# Editing a minibinder against a Paramecium VPS9 domain-containing protein

The surface covered by the binder was a mostly helical patch of a VPS9 domain-containing protein from Paramecium. Isoleucine and phenylalanine side chains formed its hydrophobic middle, a neighbouring loop extended it, and polar and charged residues lined the rim. The binder was a helical miniprotein of 74 residues.

Target sequence, possibly one domain of the protein: MEELQVYEEMIKLKQNITLNELGAEQVFWLSEKKDPYSQVILQLNYIYKQICPVKKFELIGKLKYTICKCLDEYYSEHPMEKQKGIQVDSDHFLIILIYTLIRQNQPNFLIHLKFIQFTMSKEIEIDRGQNSWVFVSLLAAVTQIQEKDMCRDNLQNCLETVIQSQYIVEGI

Starting binder sequence: MRTEEEIREAAEKFVDEFDGMDIAEIKEALFGPIAEIDDFEELKEYLPDYSDEDIKQWIAFFKAAEEIKKERNQ

A model of the two together, with the target as the first chain:
């Protein structure tokens, strides 16, 4: 309850935040596009509408592909700006997720992620591949949105915290 | 598929996370218009693309969550 209220308040406060303000490198800003990463927002809404947590988890695993597709489509239209293939590191993946979650503007999505977290804990642990990594990154993104100070150093600390909470501690 | 014990363990963790919300509020936030439907055959009409096992586990999960909430309020 309280976490949901904080998430809703922070989404409202941050509704106009830019990728630059989130700390993304310029190559990820997609400055000529009015709605950068709109396909990611549509995917988040599609995930939201699914009833089954297994289906939600599978669709979550597609989010990195959708982000890469947004970049590929943008730079196919702007080839002079691209010298090499664009690779999305973990920091930028998290930043883009934060950006699109704010634009999604759906506070109840937090409840959906927690539903997946607790009903699919075994599948998440066993998978340990892209689906799990994307899901953990979504949990980190919603946690980071709740923070008043979003800097890149805090993003990595948030991701490490969520990883530890999602996977059973093995005696660190 | 998950056993009854596994479903209850997951439901307990979920209830702990949202201790301030009743189960009806959580189901409305998750499922919207079908939130009040508990009947397997009725849910199948709204969810034709989902397996029988997935629907059964969904019903069992929220039944366990309601039971856990009731036990804690006593």
């Amino acid at each position: 309850m309280e976490e949901l209220q904080v998430y809703e308040e922070m989404i409202k406060l941050k509704q106009n935040i830019t990728l630059n303000e989130l700390g993304a490198e310029q190559v990820f800003w997609l400055s000529e596009k009015k709605d950068p990463y709109s396909q990611v927002i549509l995917q988040l809404n599609y995930i939201y509408k699914q009833i089954c947590p297994v289906k939600k988890f599978e669709l979550i695993g597609k989010l990195k592909y959708t982000i890469c597709k947004c970049l590929d489509e943008y730079y196919s239209e702007h080839p002079m700006e691209k010298q090499k293939g664009i690779q999305v590191d973990s920091d930028h993946f998290l930043i883009i997720l934060i950006y699109t979650l704010i634009r999604q503007n759906q506070p109840n999505f937090l409840i959906h992620l927690k539903f997946i977290q607790f009903t699919m804990s075994k599948e998440i642990e066993i998978d340990r591949g892209q689906n799990s990594w994307v899901f953990v990154s979504l949990l980190a993104a919603v946690t980071q949105i709740q923070e008043k100070d979003m800097c890149r150093d805090n993003l990595q600390n948030c991701l490490e915290t969520v990883i530890q909470s999602q996977y059973i501690v093995e005696g660190i | 598929m998950r056993t009854e014990e596994e479903i209850r363990e997951a439901a307990e963790k979920f209830v702990d996370e949202f201790d301030g919300m009743d189960i009806a509020e959580i189901k409305e936030a998750l499922f919207g218009p079908i939130a009040e439907i508990d009947d397997f055959e009725e849910l199948k009409e709204y969810l034709p693309d989902y397996s029988d096992e997935d629907i059964k586990q969904w019903i069992a999960f929220f039944k366990a969550a309601e039971e856990i909430k009731k036990e804690r309020n006593q």

Every structure, contact and binding outcome described here was predicted by computation, and none was measured. A script chose the edits, making each variant from the best design so far.

## A10F/F31Y

Binder A10, in helix 1, grazed target F118, while F31 in helix 2 rested against target I51 and F115. The predicted effect of enlarging both was negative, and the starting design stayed. F10 made fuller contact with F118, but Y31 kept only I51, and binder W58 picked up target P53 and F115. The added hydroxyl may have suited this hydrophobic spot poorly, although neither edit was tested alone.

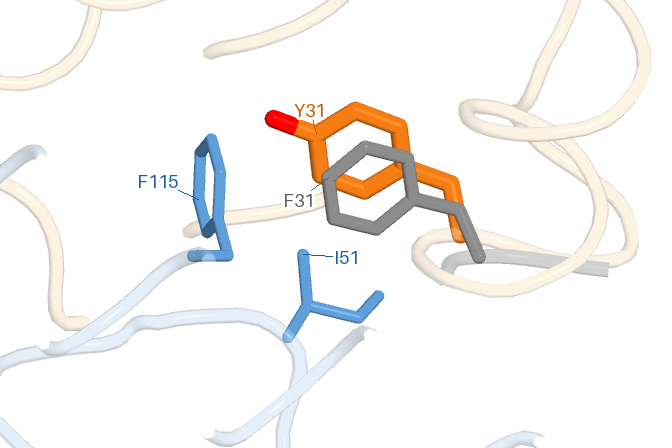
F31Y beside target I51 and F115, with the old side chain in gray, the new one in orange and target residues in blue. The close-ups each come from a single predicted structure, whose polar contacts are dashed; some don't hold up in repeat predictions, and the text doesn't count them.

## L30Q

L30, in binder helix 2, sat among target I111, H112 and F115. Glutamine here was predicted to impair binding and was dropped. The variant could not be placed reliably on the target, so its contacts were unknown. A polar amide was probably a poor substitute for leucine in such a nonpolar setting.

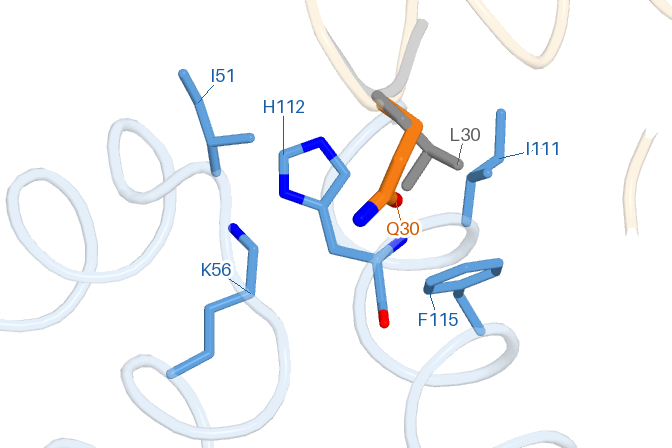
L30Q with target I51, K56, I111, H112 and F115.

## K13L/M21L

Leucine replaced binder K13, which lay against target F118 from helix 1, and loop residue M21, which touched target M1 and I111. Predicted binding was essentially unchanged, and the pair was not kept. L13 still covered F118, while L21 only brushed target L4 and I111. The F118 contact seemed to rely on the carbon chain of lysine more than on its charge.

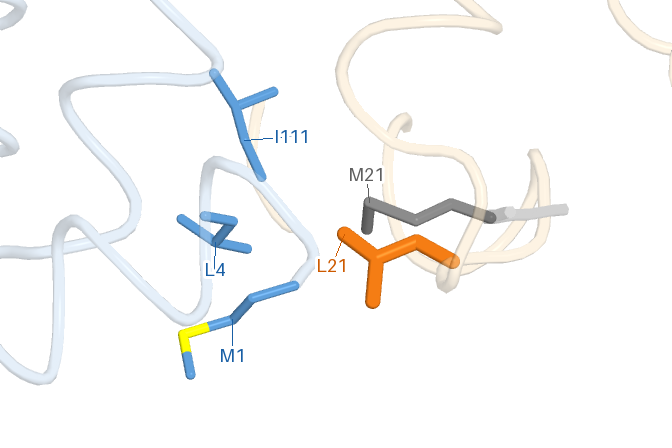
M21L near target M1, L4 and I111.

## F18Y

Binder F18, in helix 1, contacted target I111 and K114. Adding a hydroxyl to its ring was predicted to diminish binding, so phenylalanine stayed. Y18 held those partners and reached target M1, but binder F14 and E17 lost their packing against K114. The longer side chain may have disturbed the fit of its neighbours.

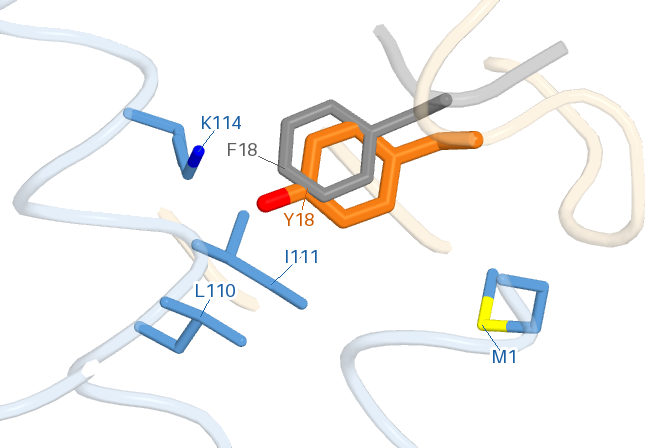
F18Y with target M1, L110, I111 and K114.

## R2F/E17D

R2, in the binder's opening loop, hydrogen-bonded to the backbone of target T119 and formed a salt bridge with E123. Binder E17, in helix 1, touched target F118 and paired with K114, but lay near the like-charged E3. Together the edits had a neutral predicted effect and were set aside.

F2 traded the polar links for contact with target K122, which also gained a hydrogen bond from the backbone of binder M1. D17 lost F118 but kept the same charged neighbours. Gains and losses may have cancelled.

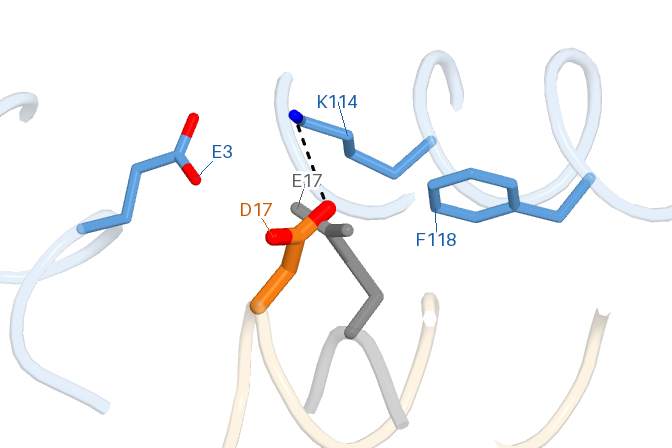
E17D with target E3, K114 and F118.

## A10E/A29G

Binder A10 lightly touched target F118, and A29 in helix 2 met target N108 while its backbone hydrogen-bonded to H112. This variant was predicted to impair binding and was discarded. E10 lay against target F118 and T119, G29 kept only the backbone bond, and binder M21 lost target I111. Either a charge beside an aromatic ring or a helix-loosening glycine could have been responsible.

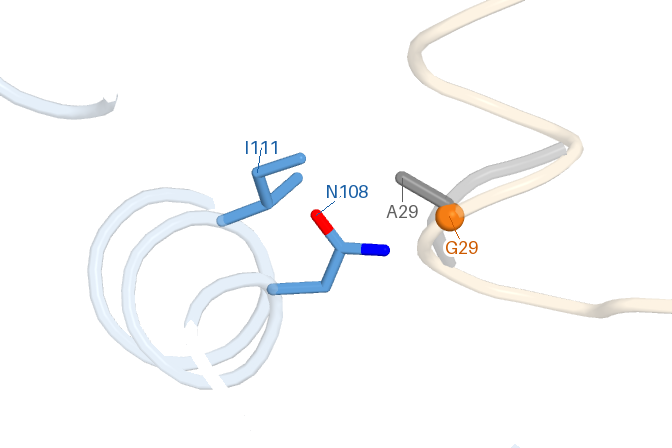
A29G beside target N108 and I111.

## A10H/F14V/L47P

In binder helix 1, A10 skimmed target F118 and F14 spanned K114, F115 and F118. Binder loop residue L47 touched target I51. The combined predicted effect was negative, and none of the edits was kept.

H10 hydrogen-bonded to the backbone of target T119, but V14 made only glancing contacts and P47 had no lasting partner. Binder F31 and F62 also lost target F115. Removing the large ring at position 14 was a plausible cause, though not an isolated one.

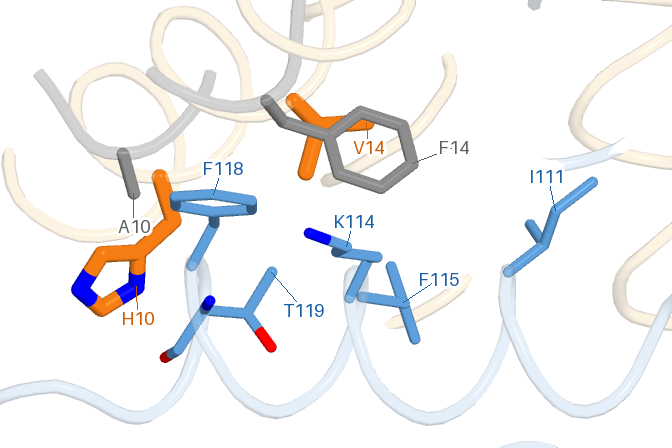
F14V and A10H with target I111, K114, F115, F118 and T119.

## L30N

Asparagine replaced binder L30, the helix 2 leucine lying against target I111, H112 and F115. It was predicted to diminish binding sharply and was rejected. No trustworthy bound arrangement emerged. Being polar like glutamine but shorter, asparagine probably replaced even less of leucine's hydrophobic surface.

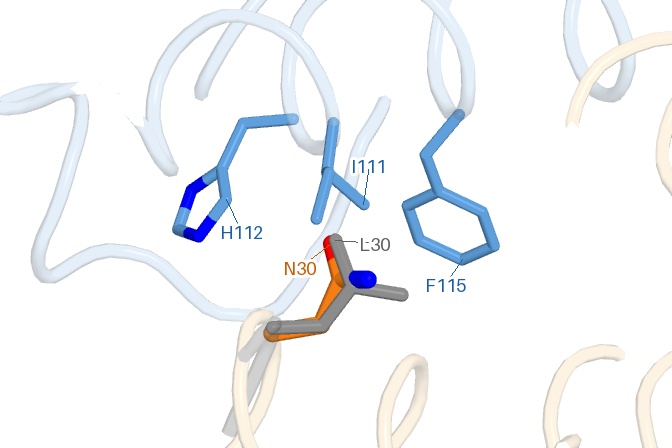
L30N with target I111, H112 and F115.

## L30F/F61N

This variant enlarged binder L30, next to target I111, H112 and F115, and put a small polar residue at F61 in helix 4, which had touched target F115 and T119. The predicted effect was strongly negative, leaving the starting design in place. The complex was too uncertain for contacts to be assigned. Crowding at position 30, loss of the ring at 61, or both could have contributed.

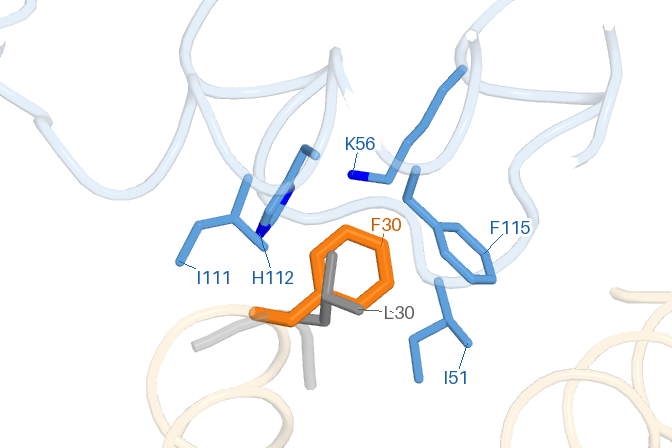
L30F with target I51, K56, I111, H112 and F115.

## F18E/W58I

Binder F18 rested on target I111 and K114, and W58 in helix 4 on target I51. Replacing both aromatics was predicted to impair binding, and the variant was dropped. E18 stayed by K114 but lost I111, while I58 scarcely reached I51. Reduced hydrophobic cover was a likely cost, but it could not be apportioned between the edits.

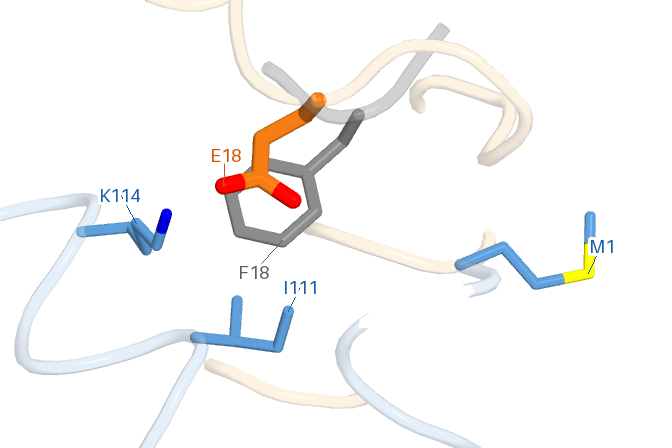
F18E near target M1, I111 and K114.

## E17K/A29E

Binder E17 sat against target F118, attracted by K114 and repelled by E3. Binder A29 offered a methyl group to target N108 and a backbone hydrogen bond to H112. The pair was predicted to improve binding, and this variant became the best design so far.

K17 formed a salt bridge with E3 and kept F118, although it now had a like charge nearby in K114. E29 hydrogen-bonded to target Y48, N108 and H112 and also lay against I111. Elsewhere, binder M21 lost target M1 and binder L47 lost target I51. Since position 17 exchanged one mixed charge environment for another, the polar network at 29 was the more tempting explanation, but no variant separated the two.

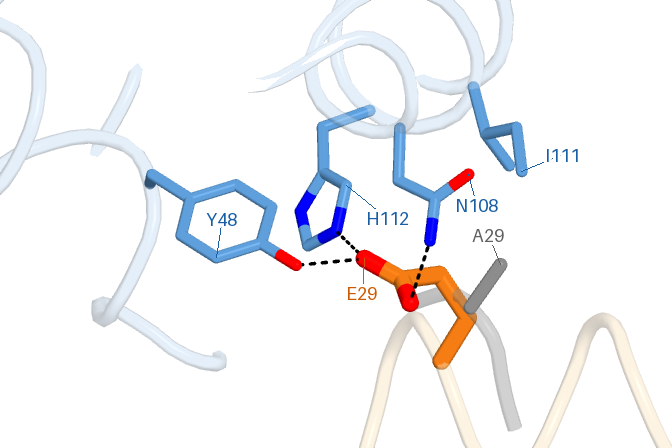
A29E with target Y48, N108, I111 and H112.

## K13M

Methionine replaced binder K13, which leaned on target F118 from helix 1. The predicted effect was negligible, so lysine stayed. M13 made the same contact, again suggesting that an aliphatic chain sufficed here, charged or not.

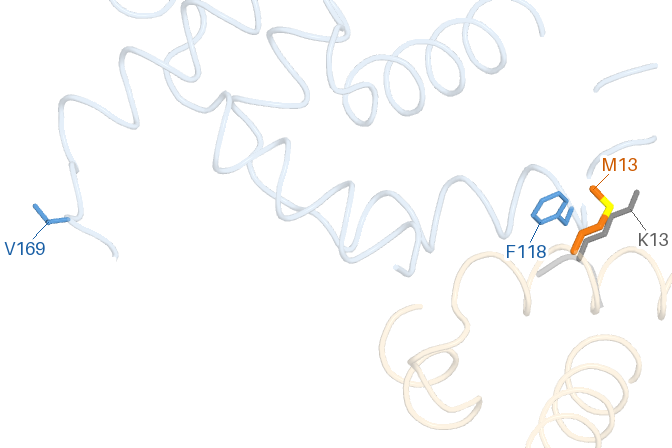
K13M with target F118 and V169.

## M21I/I26L/F31M

Binder loop residue M21 contacted target I111. In binder helix 2, I26 only just reached I111, and F31 touched target I51 and F115. The predicted effect was positive, and all three edits were carried forward.

L26 settled against I111, whereas I21 merely grazed target L4 and M31 grazed I51. Binder F14 gained contact with I111, K17 packed against target K114, and Y50 recovered a hydrogen bond to the I51 backbone. A closer fit around I111 may have outweighed the lighter contacts at 21 and 31, though credit belonged to the set.

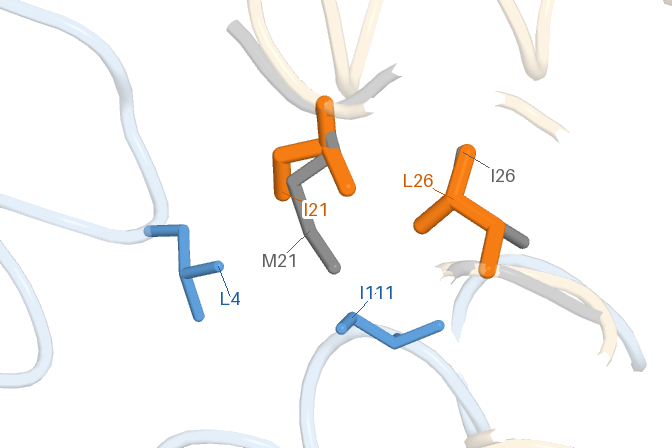
M21I and I26L beside target L4 and I111.

## F18M/E29Q

Binder F18 covered target I111 and K114, while E29 hydrogen-bonded to target Y48, N108 and H112. These edits were predicted to impair binding severely and were not kept.

M18 retained the old partners and added target M1, but binder F14 lost I111. Q29 still bonded to Y48 and N108, yet held H112 only through its backbone. A carboxylate may suit that histidine better than an amide does. However, the other variants that replaced F18 also fared worse, so the missing ring could have mattered too.

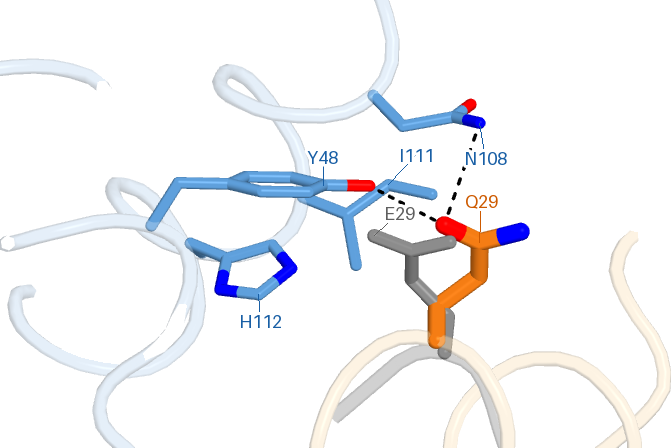
E29Q with target Y48, N108, I111 and H112.

## W58L

In the best design so far, W58 in binder helix 4 had only a faint contact with target F115. Leucine was predicted to boost binding and was adopted. L58 fitted against target I51, binder D54 met target V54, and binder Y50 gained a hydrogen bond to target Q50 and contact with K55 while losing P53.

The smaller side chain probably let this part of the binder sit more snugly on the target loop. Isoleucine had hardly reached I51, perhaps because it branches nearer the backbone, but it had been tested alongside F18E in an earlier design.

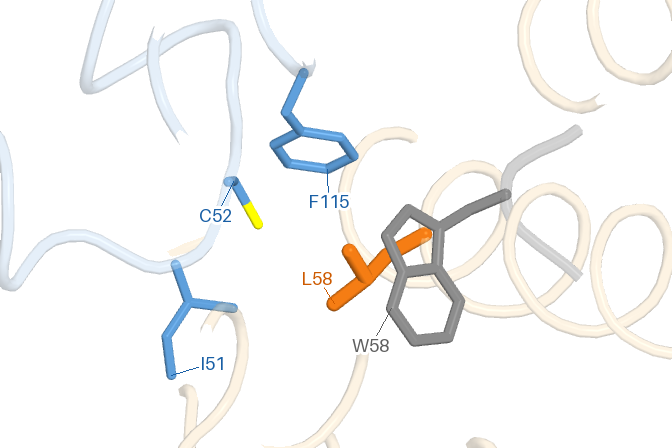
W58L near target I51, C52 and F115.

## L30F

Phenylalanine, this time as the only edit, replaced binder L30 amid target I111, H112 and F115. The predicted effect was strongly negative, and leucine was retained. F30 kept those partners and reached target K56, but binder E29 lost I111 and binder I34 lost target I51. Taken with the polar replacements, this suggested a site selective for size and shape as well as hydrophobicity.

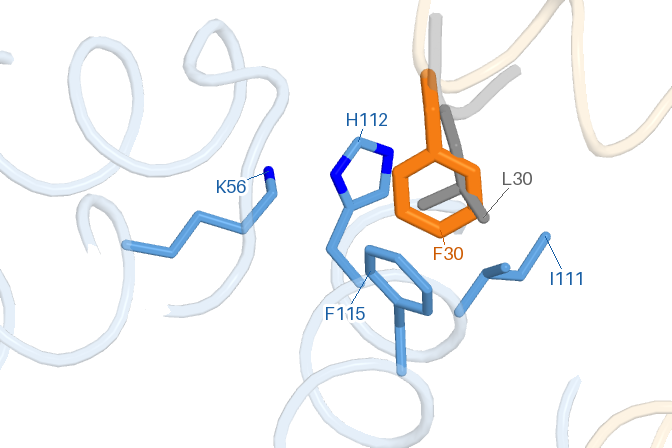
L30F with target K56, I111, H112 and F115.

## Y46E

Y46, in binder helix 3, had no persistent contact with the target. Glutamate left predicted binding about the same and was not adopted. E46 also stayed clear of the target, which probably explained why so large a chemical change mattered so little.

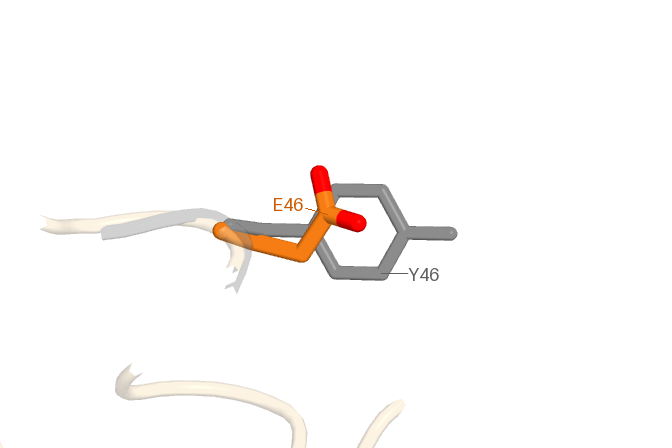
Y46E, with no target residue near enough to be drawn.

## Y50H

Binder loop residue Y50 hydrogen-bonded to target Q50 and the I51 backbone, and lay against C52 and K55. Histidine had no appreciable predicted effect, so tyrosine stayed. H50 kept only the contact with C52. The contacts did not explain why losing the hydrogen bonds cost so little.

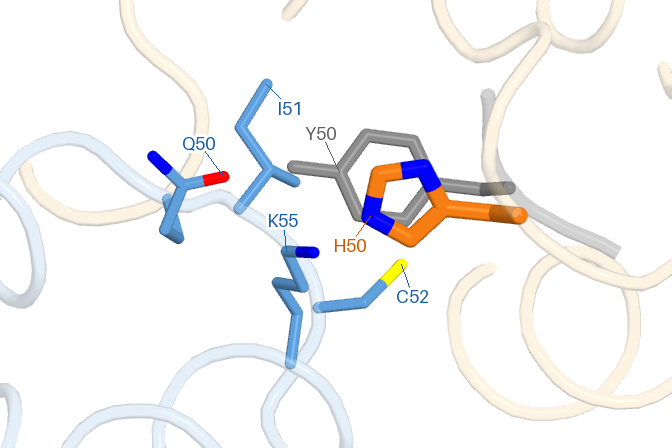
Y50H with target Q50, I51, C52 and K55.

## The final design: E17K/M21I/I26L/A29E/F31M/W58L

The best design overall was the one produced by W58L. Its accumulated edits were predicted to improve binding greatly over the start, and its interface was modelled with confidence.

Final binder sequence: MRTEEEIREAAEKFVDKFDGIDIAELKEELMGPIAEIDDFEELKEYLPDYSDEDIKQLIAFFKAAEEIKKERNQ

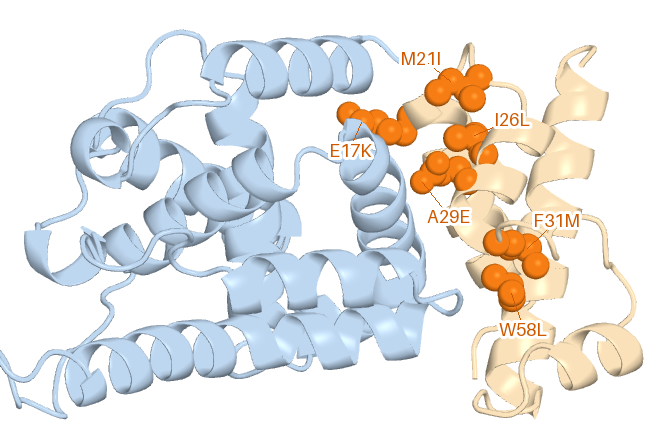
The whole final complex, with the target in pale blue, the binder in pale orange and side chains that differ from the start as orange spheres.

## What this target wants from a binder

The predictions favored closely fitted hydrophobic cover over target I111, F115 and F118, supplied chiefly by binder F14, F18, L26, L30 and F61. The clearest preference was for leucine at 30, followed by phenylalanine at 18. Support for F14, L26 and F61 came from contacts and combined edits only. At the target loop around I51, leucine at binder position 58 was favored over tryptophan.

On the rim, the predictions favored glutamate at binder position 29, facing target Y48, N108 and H112, together with lysine at 17, facing target E3. Binder positions 13, 46 and 50 tolerated the substitutions tried, as did 2 and 21 within combined edits.

The changes to avoid, by these predictions, were polar or aromatic residues at binder position 30 and replacements of F18. Variants that enlarged A10, shrank F14 or F61, or put glycine or glutamine at 29 or tyrosine at 31 also fared worse, always in the company of other edits. An extra contact was no guarantee of better predicted binding: both Y18 and F30 reached a new target residue while other binder residues lost their hold.